# Reading a Two-Helix Binder Against an AraC/XylS-Type Domain, Substitution by Substitution

## The target and its site

The target is an HTH araC/xylS-type domain-containing protein from an unclassified Paenibacillus. Proteins of this family are typically transcription regulators that grip DNA through helix-turn-helix motifs.

Target sequence: MDWLARMNRAMDYIEMNLTEEIEVDKVAQKACCSSHQFLRMFSYITNVTLTEYIRRRRLTLAAIDLQNNKAKVIDIAFKYGYESPVIFVRAFQLMHGVTPAKVRQEVIELKAYPRLSFHN

The site combines the chain's beginning (M1 to R6), a stretch from Q37 to I45, and the tail residues S117 to N120. W3, L4, M41, I45 and F118 offer nonpolar surface. D2 carries negative charge, while R6 and R40 carry positive charge.

The binder is an 87-residue minibinder with two long helices.

Starting binder: SNGLTPEEQRAVDLRKYIKTLKRYIKEAKVELKSVKAKLKAAREKEAAEGTPAAIRERKAYQYQVRILKKFLHLFKVMLKEAKEKLS

The predicted pose of the binder on its target:
Amino acid sequence: MDWLARMNRAMDYIEMNLTEEIEVDKVAQKACCSSHQFLRMFSYITNVTLTEYIRRRRLTLAAIDLQNNKAKVIDIAFKYGYESPVIFVRAFQLMHGVTPAKVRQEVIELKAYPRLSFHN
Amino acid sequence: SNGLTPEEQRAVDLRKYIKTLKRYIKEAKVELKSVKAKLKAAREKEAAEGTPAAIRERKAYQYQVRILKKFLHLFKVMLKEAKEKLS
Repeated sequence: MDWLARMNRAMDYIEMNLTEEIEVDKVAQKACCSSHQFLRMFSYITNVTLTEYIRRRRLTLAAIDLQNNKAKVIDIAFKYGYESPVIFVRAFQLMHGVTPAKVRQEVIELKAYPRLSFHN
Repeated sequence: SNGLTPEEQRAVDLRKYIKTLKRYIKEAKVELKSVKAKLKAAREKEAAEGTPAAIRERKAYQYQVRILKKFLHLFKVMLKEAKEKLS
């Protein structure tokens, strides 16, 4: 089923580019459909907007980076496309319930948003 | 050079799209039937064995059934809309 494989290639593209700018047109090209059609399909199948999915994935990976390496909070914020550490800290705290600094200092169980796929 | 007006070309493209959606629906129905049978078998294996591997296999097929049902519904909606645009 080529349509399922194309949707999975679009998801792979998103995952491989979470630290880069993600253009909806390029995601839709991987799925061989228009941007409008891809966004509609994605929202219906997943119950989340593409923008919100990407945000959740980036913040999950940021939490993993904070737990697993010594990179500065500011560098992790810029790695995941935040314009400033302030914006990153607010978004991180809203989703995880704790600050990036606290995650680095303590062993804390965090909510994770796993990668989505439509494998057969 | 094809001699078609923009309206006529849009109708030709829409008819091709309708044919594609009908094929997707048929493919999704066939695959859904197959995966439902695999899910039934995986549930029986889970009940007999109860291993973490059997639970993971059942969950994977259950997920596949859910996803295929969503794609099938979406294609049916898109087909209905495309037919309305053609009329």

In this design, helix 1 met the target's first residues through Y24, E27, A28 and E31. Helix 2 supplied a nonpolar row, including I67, F71, L74 and F75, and its E81 formed a salt bridge with the target's R40.

Structures and outcomes alike are computed; no experiment stands behind them. Each trial modified the template, meaning the best design so far, and a variant became the new template only if it ranked higher.

## Trial 1: Y17E

The substitution replaced a large aromatic residue on helix 1 with a small acid. Y17 had only grazed the target's Q37, at the edge of the interface.

The variant scored level with the template, which stayed in place. E17 made no lasting contact with the target. Since Y17 had contributed little contact, there was probably little to lose.

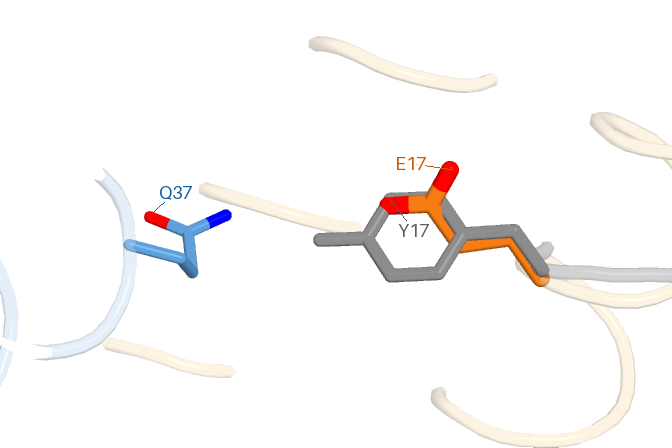
Close-up of Y17E near the target's Q37, with the old side chain gray, the new one orange and the target's residues blue. Only one of the repeated predictions is pictured each time, with dashes for its possible hydrogen bonds; the text goes by what most predictions agree on, which may be fewer bonds.

## Trial 2: E27R, A60S, K76R

On helix 1, E27 packed on the target's M1 and hydrogen-bonded to W3. On helix 2, A60 and K76 had no steady target contact. The substitutions reversed the charge at 27, added a hydroxyl at 60 and exchanged one positive residue for another at 76.

Predicted binding was stronger, and the triple variant became the template. R27 formed a salt bridge with D2 and packed on W3, S60 lightly touched H119 and N120, and R76 still touched nothing. Opposite charges at 27 and D2 may have helped, but the three changes arrived together, so none can claim the gain.

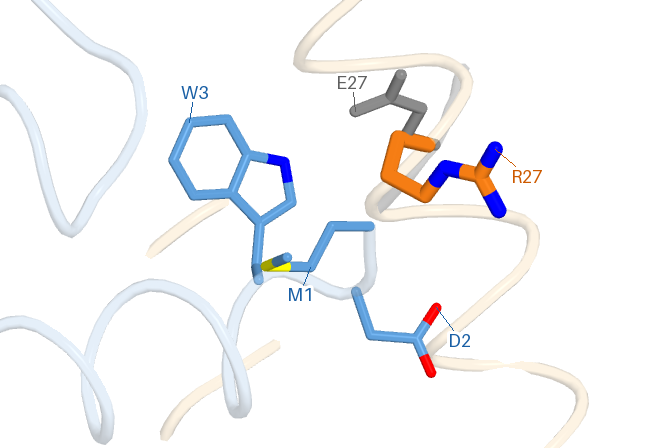
Close-up of E27R with the target's M1, D2 and W3, the old binder laid onto the new pose.

## Trial 3: R27P, L68M, F75W

In the template, R27 held D2 and W3, L68 packed on L4, and F75 packed on W3 and M41. This trial put proline at 27, methionine at 68 and the larger tryptophan at 75.

The combination scored far below the template, which was kept. The model could not settle on a reliable placement, so no new contacts can be read. Proline commonly disrupts helices, making R27P a plausible contributor, though the trial does not isolate it.

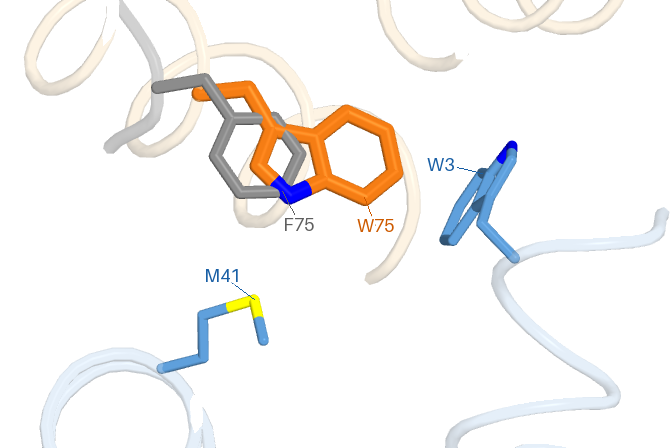
Close-up of F75W with the target's W3 and M41.

## Trial 4: A28M, Y63Q, F75I

A28 lay lightly against W3, Y63 brushed S117 and F118, and F75 packed on W3 and M41. The substitutions enlarged 28, and removed an aromatic ring at both 63 and 75.

Together they were expected to reduce affinity greatly, and the template was retained. The complex had no dependable modelled arrangement. Losing two aromatic side chains may have weakened the nonpolar contact, but the separate effects remain unknown.

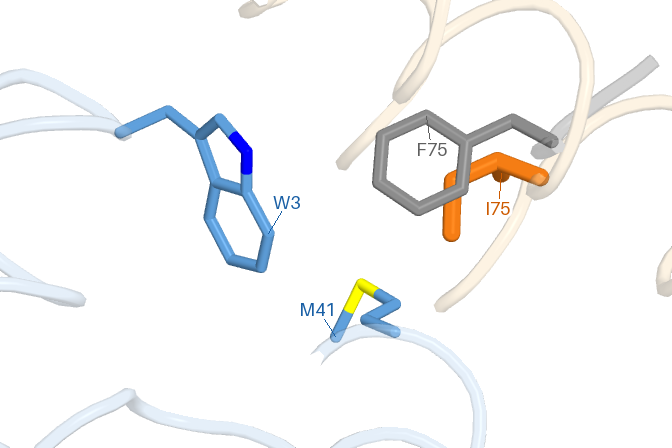
Close-up of F75I with the target's W3 and M41.

## Trial 5: I67W, K70F, F75W

I67 packed on L4, I45 and F118; K70 lay against Y44 and I45; F75 covered W3 and M41. All three helix 2 positions received large aromatic residues.

Predicted binding was far weaker, leaving the template unchanged. Again, the binder's position was too uncertain to assign contacts. More nonpolar surface did not rescue the design; crowding from the added bulk is one possible reason.

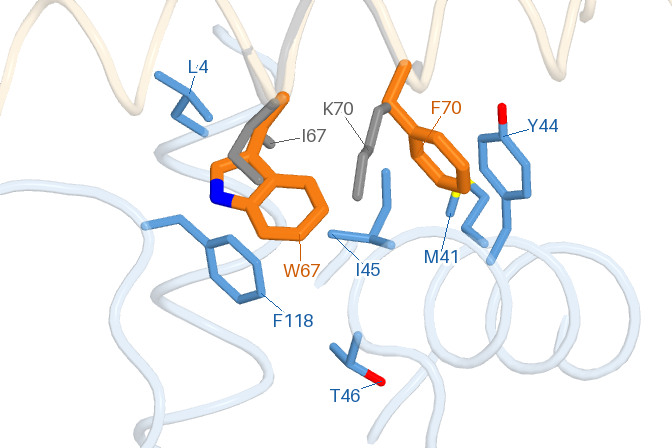
Close-up of I67W and K70F with the target's L4, M41, Y44, I45, T46 and F118, the variant laid onto the earlier design's pose.

## Trial 6: A28G, S60E, F71D

A28 and S60 made only light contacts, with W3 and with H119 and N120 respectively. F71 was more deeply engaged, packing on W3, M7, M41 and I45. The substitutions placed glycine at 28 and acids at 60 and 71.

The set was expected to hurt binding severely, so the template carried forward. No trustworthy interface emerged. A charged aspartate is poorly suited to F71's largely nonpolar surroundings, which probably contributed, although its companions cannot be excluded.

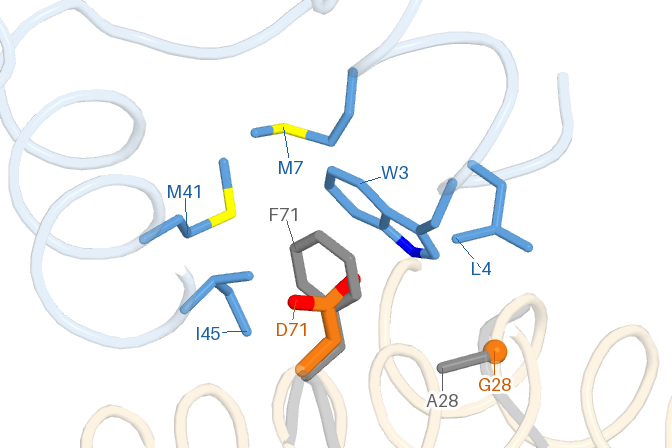
Close-up of F71D and A28G with the target's W3, L4, M7, M41 and I45, the variant laid onto the earlier design's pose.

## Trial 7: S60K, H73K, R76K

S60 touched H119 and N120 lightly, H73 packed on Y44, and R76 was free of the target. Each position on helix 2 became lysine.

This variant ranked about even with the template, which was not replaced. K60 packed on H119, K73 kept only a slight touch on Y44, and K76 remained uninvolved. The firmer contact at 60 may have offset the looser one at 73.

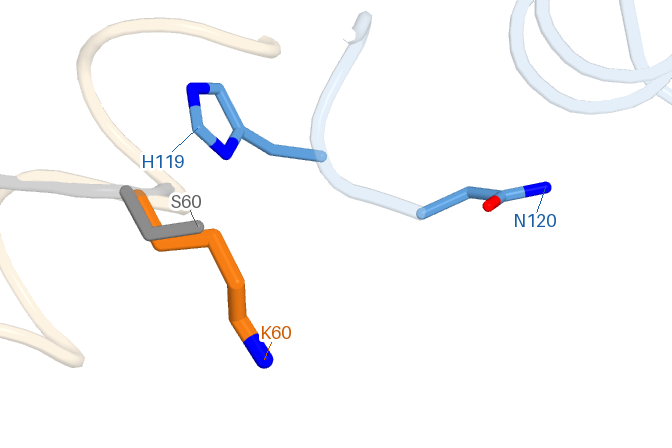
Close-up of S60K with the target's H119 and N120.

## Trial 8: Y17F, I67K, F75K

Y17 now packed on Q37, while I67 met L4, I45 and F118, and F75 met W3 and M41. The trial removed the hydroxyl at 17 and put lysines at 67 and 75.

The result fell far below the template, which remained the reference. The computed complex was not reliably defined. Two positive charges facing mainly nonpolar residues are a likely difficulty, though the trial does not separate them from Y17F.

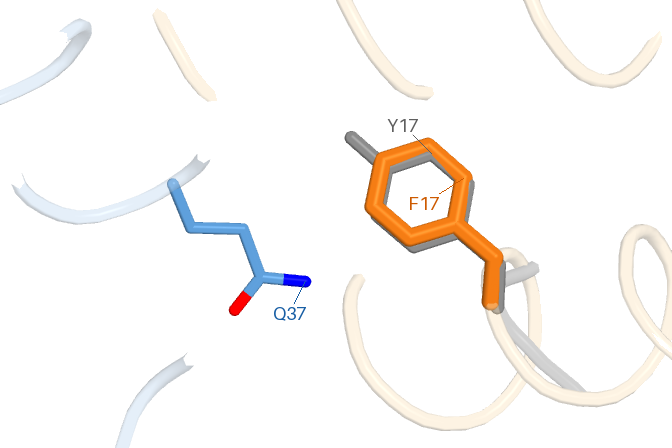
Close-up of Y17F with the target's Q37, the variant laid onto the earlier design's pose.

## Trial 9: F75W

Here F75W was tested alone. The template's phenylalanine packed on W3 and M41.

Affinity was expected to fall, a plain loss but not a collapse, and F75 stayed. W75 still packed on W3 and M41 and also reached Q37, so the contacts do not explain the decline. Tryptophan's extra bulk may fit less comfortably. Because this change alone cost less than trials 3 and 5, their other substitutions, or the combinations, probably mattered too.

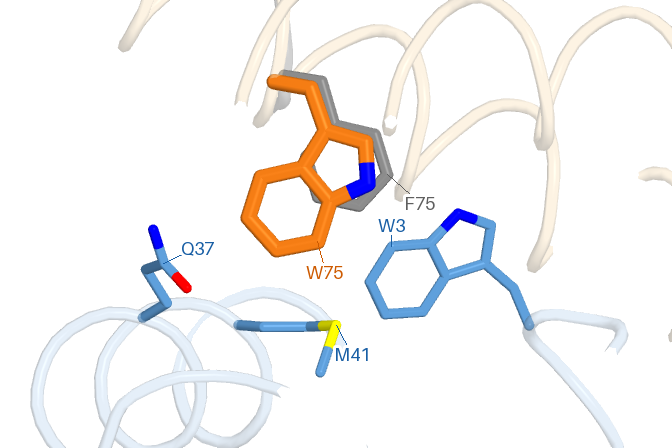
Close-up of F75W with the target's W3, Q37 and M41.

## Trial 10: A28F, E31L, Q64I

A28 touched W3 lightly. E31 packed on D2 and W3, and its side chain hydrogen-bonded to the backbone of W3 and L4, despite sitting near D2's like charge. Q64 packed on L4 and H119. All three became larger or more nonpolar residues.

Predicted binding was much weaker, and the template survived. No confident contacts could be assigned. Leucine cannot reproduce E31's side-chain hydrogen bonds, a possible cause that this combination cannot isolate.

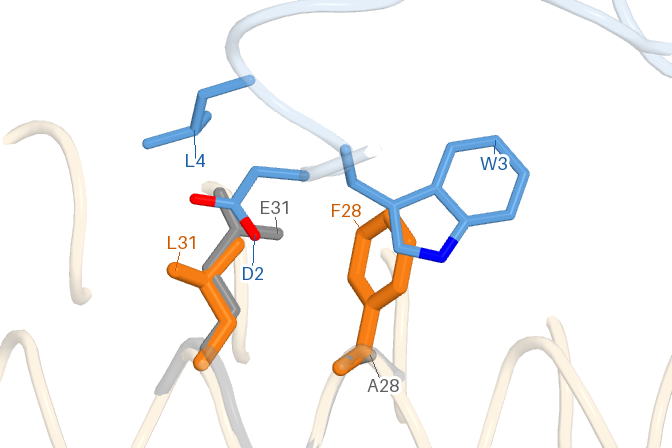
Close-up of E31L and A28F with the target's D2, W3 and L4, the variant laid onto the earlier design's pose.

## Trial 11: F71L

This single substitution exchanged an aromatic side chain for a smaller nonpolar one. F71 packed on W3, M7, M41 and I45.

The variant scored above the template and replaced it. L71 kept W3, M41 and I45 but gave up M7. Elsewhere, R27 gained a side-chain hydrogen bond to the backbone of M1. Leucine's smaller size may suit this nonpolar pocket better, even with fewer neighbors.

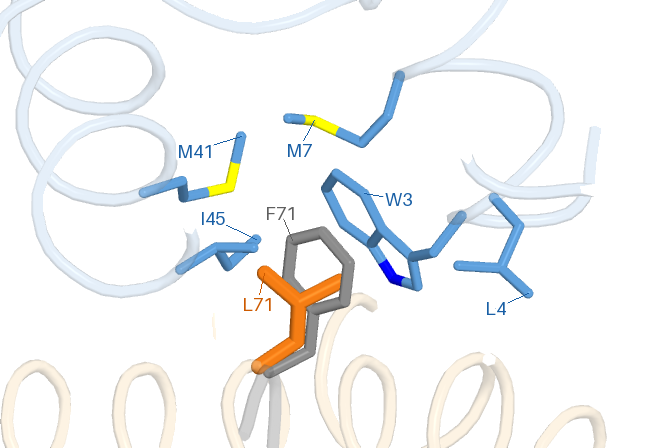
Close-up of F71L with the target's W3, L4, M7, M41 and I45.

## Trial 12: Y61L, K70R, L74V

Y61 had no steady target contact, K70 packed on Y44, and L74 packed on R40, M41 and Y44. The substitutions removed an aromatic ring, retained positive charge at 70 and shortened the nonpolar side chain at 74.

The trio was expected to reduce affinity sharply, so the template held. R70 gained a hydrogen bond to Y44's backbone, but V74 lost R40 and M41 while touching Y44 and I45. Valine's smaller size may have cost useful packing, but the drop belongs to the combination.

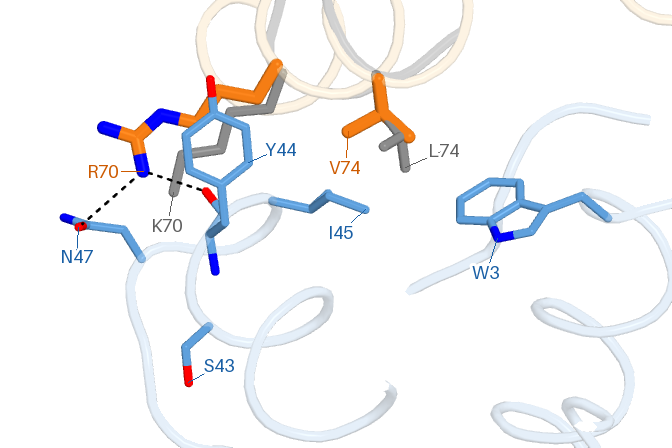
Close-up of L74V and K70R with the target's W3, S43, Y44, I45 and N47, the old binder laid onto the new pose.

## Trial 13: L74R

Position 74 was then changed alone, from nonpolar leucine to long, positive arginine. L74 packed on R40, M41 and Y44.

Predicted binding was far weaker, and L74 was retained. The modelled placement was no longer dependable. Arginine brings positive charge toward the target's R40 and sacrifices leucine's nonpolar character, a likely reason for the loss.

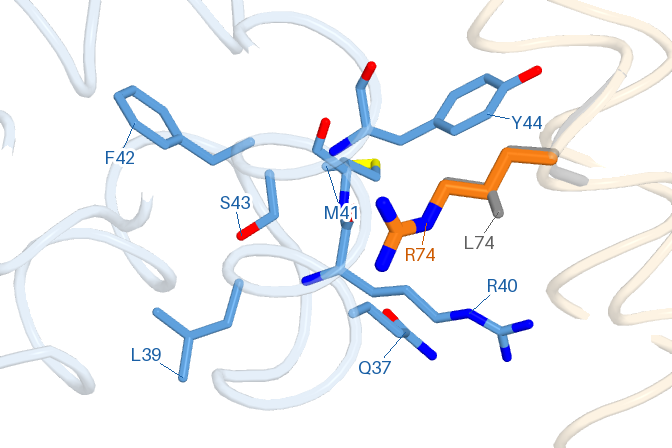
Close-up of L74R with the target's Q37, L39, R40, M41, F42, S43 and Y44, the variant laid onto the earlier design's pose.

## Trial 14: E31L

This trial isolated E31L. The template's glutamate packed on D2 and W3 and hydrogen-bonded to the backbone of W3 and L4.

The single change scored far below the template, which kept E31. L31 packed only on D2, and nearby contacts from Y24 and R27 were also lost. Q64 gained a hydrogen bond to H119's backbone without rescuing the result. Loss of E31's polar contacts probably outweighed relief from its like-charge proximity to D2.

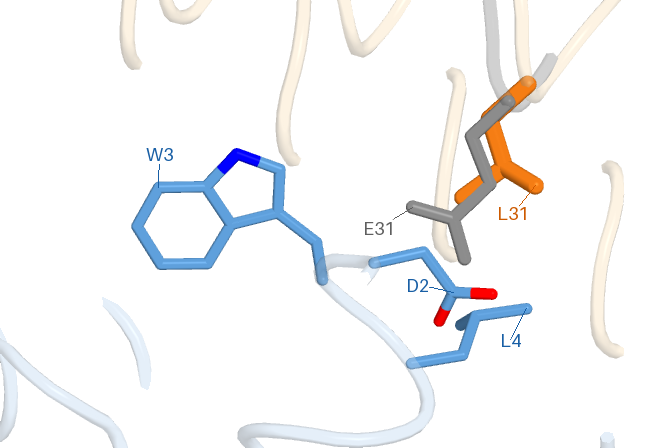
Close-up of E31L with the target's D2, W3 and L4.

## Trial 15: A28K, L68S, L71F

A28 grazed W3, L68 packed on L4, and L71 packed on W3, M41 and I45. The substitutions introduced lysine at 28 and serine at 68, and restored phenylalanine at 71.

Together they were expected to hurt binding badly, so the template was unchanged. The interface could not be placed with confidence. Phenylalanine had been workable at 71 earlier, so it is unlikely to explain the whole loss; polar serine in place of L68 may have contributed.

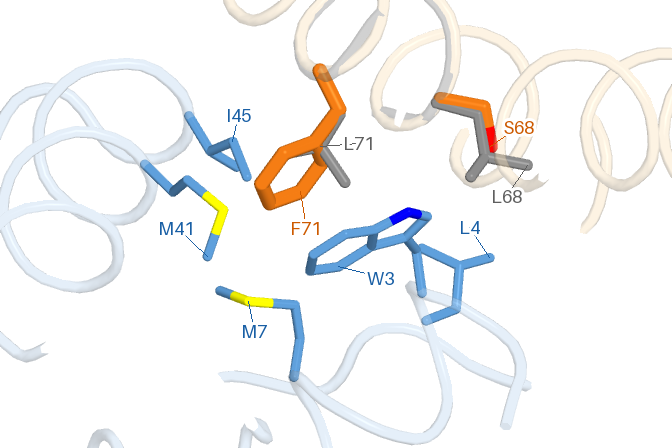
Close-up of L71F and L68S with the target's W3, L4, M7, M41 and I45, the variant laid onto the earlier design's pose.

## Trial 16: R27E

The substitution restored the starting residue at 27. R27 packed on M1 and W3 and hydrogen-bonded to M1's backbone, but lay near the like-charged R6.

The variant and template ranked about equally, so R27 stayed. E27 formed a salt bridge with R6 and a hydrogen bond to W3, while L71 lost its packing on W3. Either charge can find a partner here, which may explain the near balance. It also leaves the source of trial 2's gain unresolved.

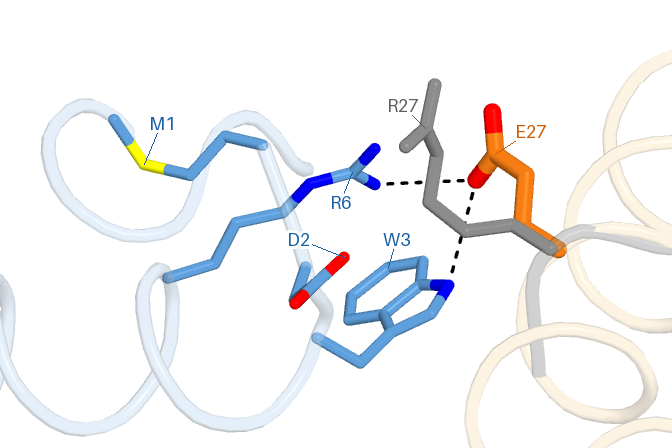
Close-up of R27E with the target's M1, D2, W3 and R6.

## Trial 17: E31D

This substitution preserved negative charge but shortened the side chain. E31 contacted D2 and W3 and hydrogen-bonded to the backbone of W3 and L4.

Predicted binding was essentially unchanged, and the template remained. D31 kept its packing on D2 and the hydrogen bond to W3's backbone, but not the one to L4. The retained acid may explain why aspartate was tolerated when leucine was not.

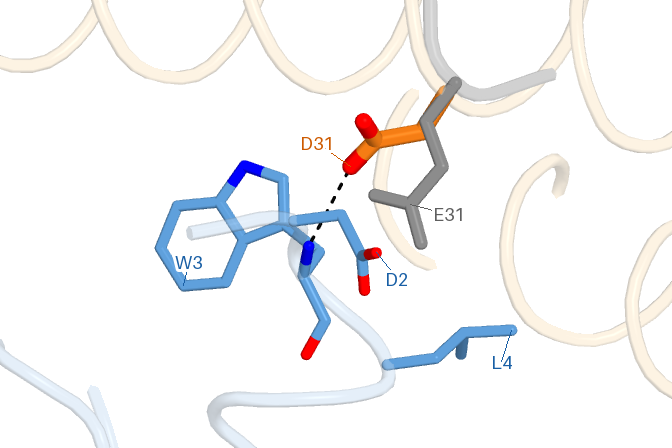
Close-up of E31D with the target's D2, W3 and L4.

## The overall best design

The best design was the one from trial 11, carrying E27R, A60S, F71L and K76R. It ranked far above the start, with a confident predicted interface.

Final binder: SNGLTPEEQRAVDLRKYIKTLKRYIKRAKVELKSVKAKLKAAREKEAAEGTPAAIRERKSYQYQVRILKKLLHLFRVMLKEAKEKLS

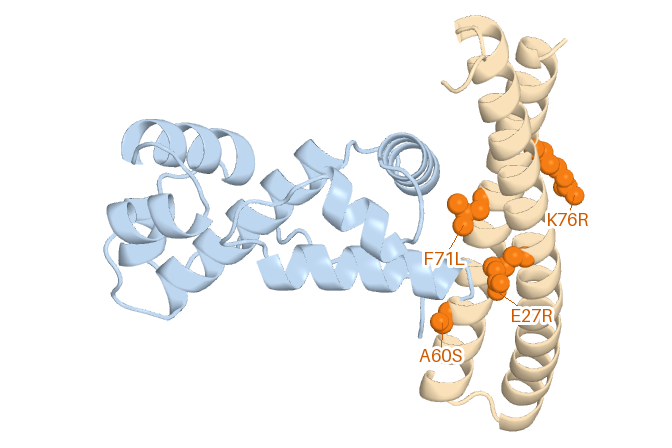
The whole final complex, with the target pale blue, the binder pale orange and the side chains that differ from the start shown as orange spheres.

## What this target wants from a binder

The predictions favor a nonpolar face on helix 2 with carefully matched sizes. Position 71 supports leucine over phenylalanine against W3, M41 and I45. Position 74 favors leucine against R40, M41 and Y44; arginine alone was strongly unfavorable, while valine was tested only in a losing combination. At 75, phenylalanine suits W3 and M41 better than tryptophan does. Isoleucine and lysine there appeared only in losing groups.

I67 and L68 also belong to this face, meeting L4, with I67 reaching I45 and F118. Keeping them nonpolar is sensible, but their replacements were never tested alone.

On helix 1, position 31 favors an acid that can hydrogen-bond to the target's backbone near W3. Glutamate and aspartate performed similarly; leucine did not. Position 27 accepts arginine or glutamate, while position 17 tolerated glutamate in the starting design. A28 is best left small for now, since its replacements all appeared in losing combinations.

At the edge, serine or lysine at 60 can meet the target's tail, although neither was isolated. The main cautions are to avoid charge in the nonpolar face, added bulk without a fit, and loss of the acid at 31. More contacts alone do not guarantee stronger predicted binding.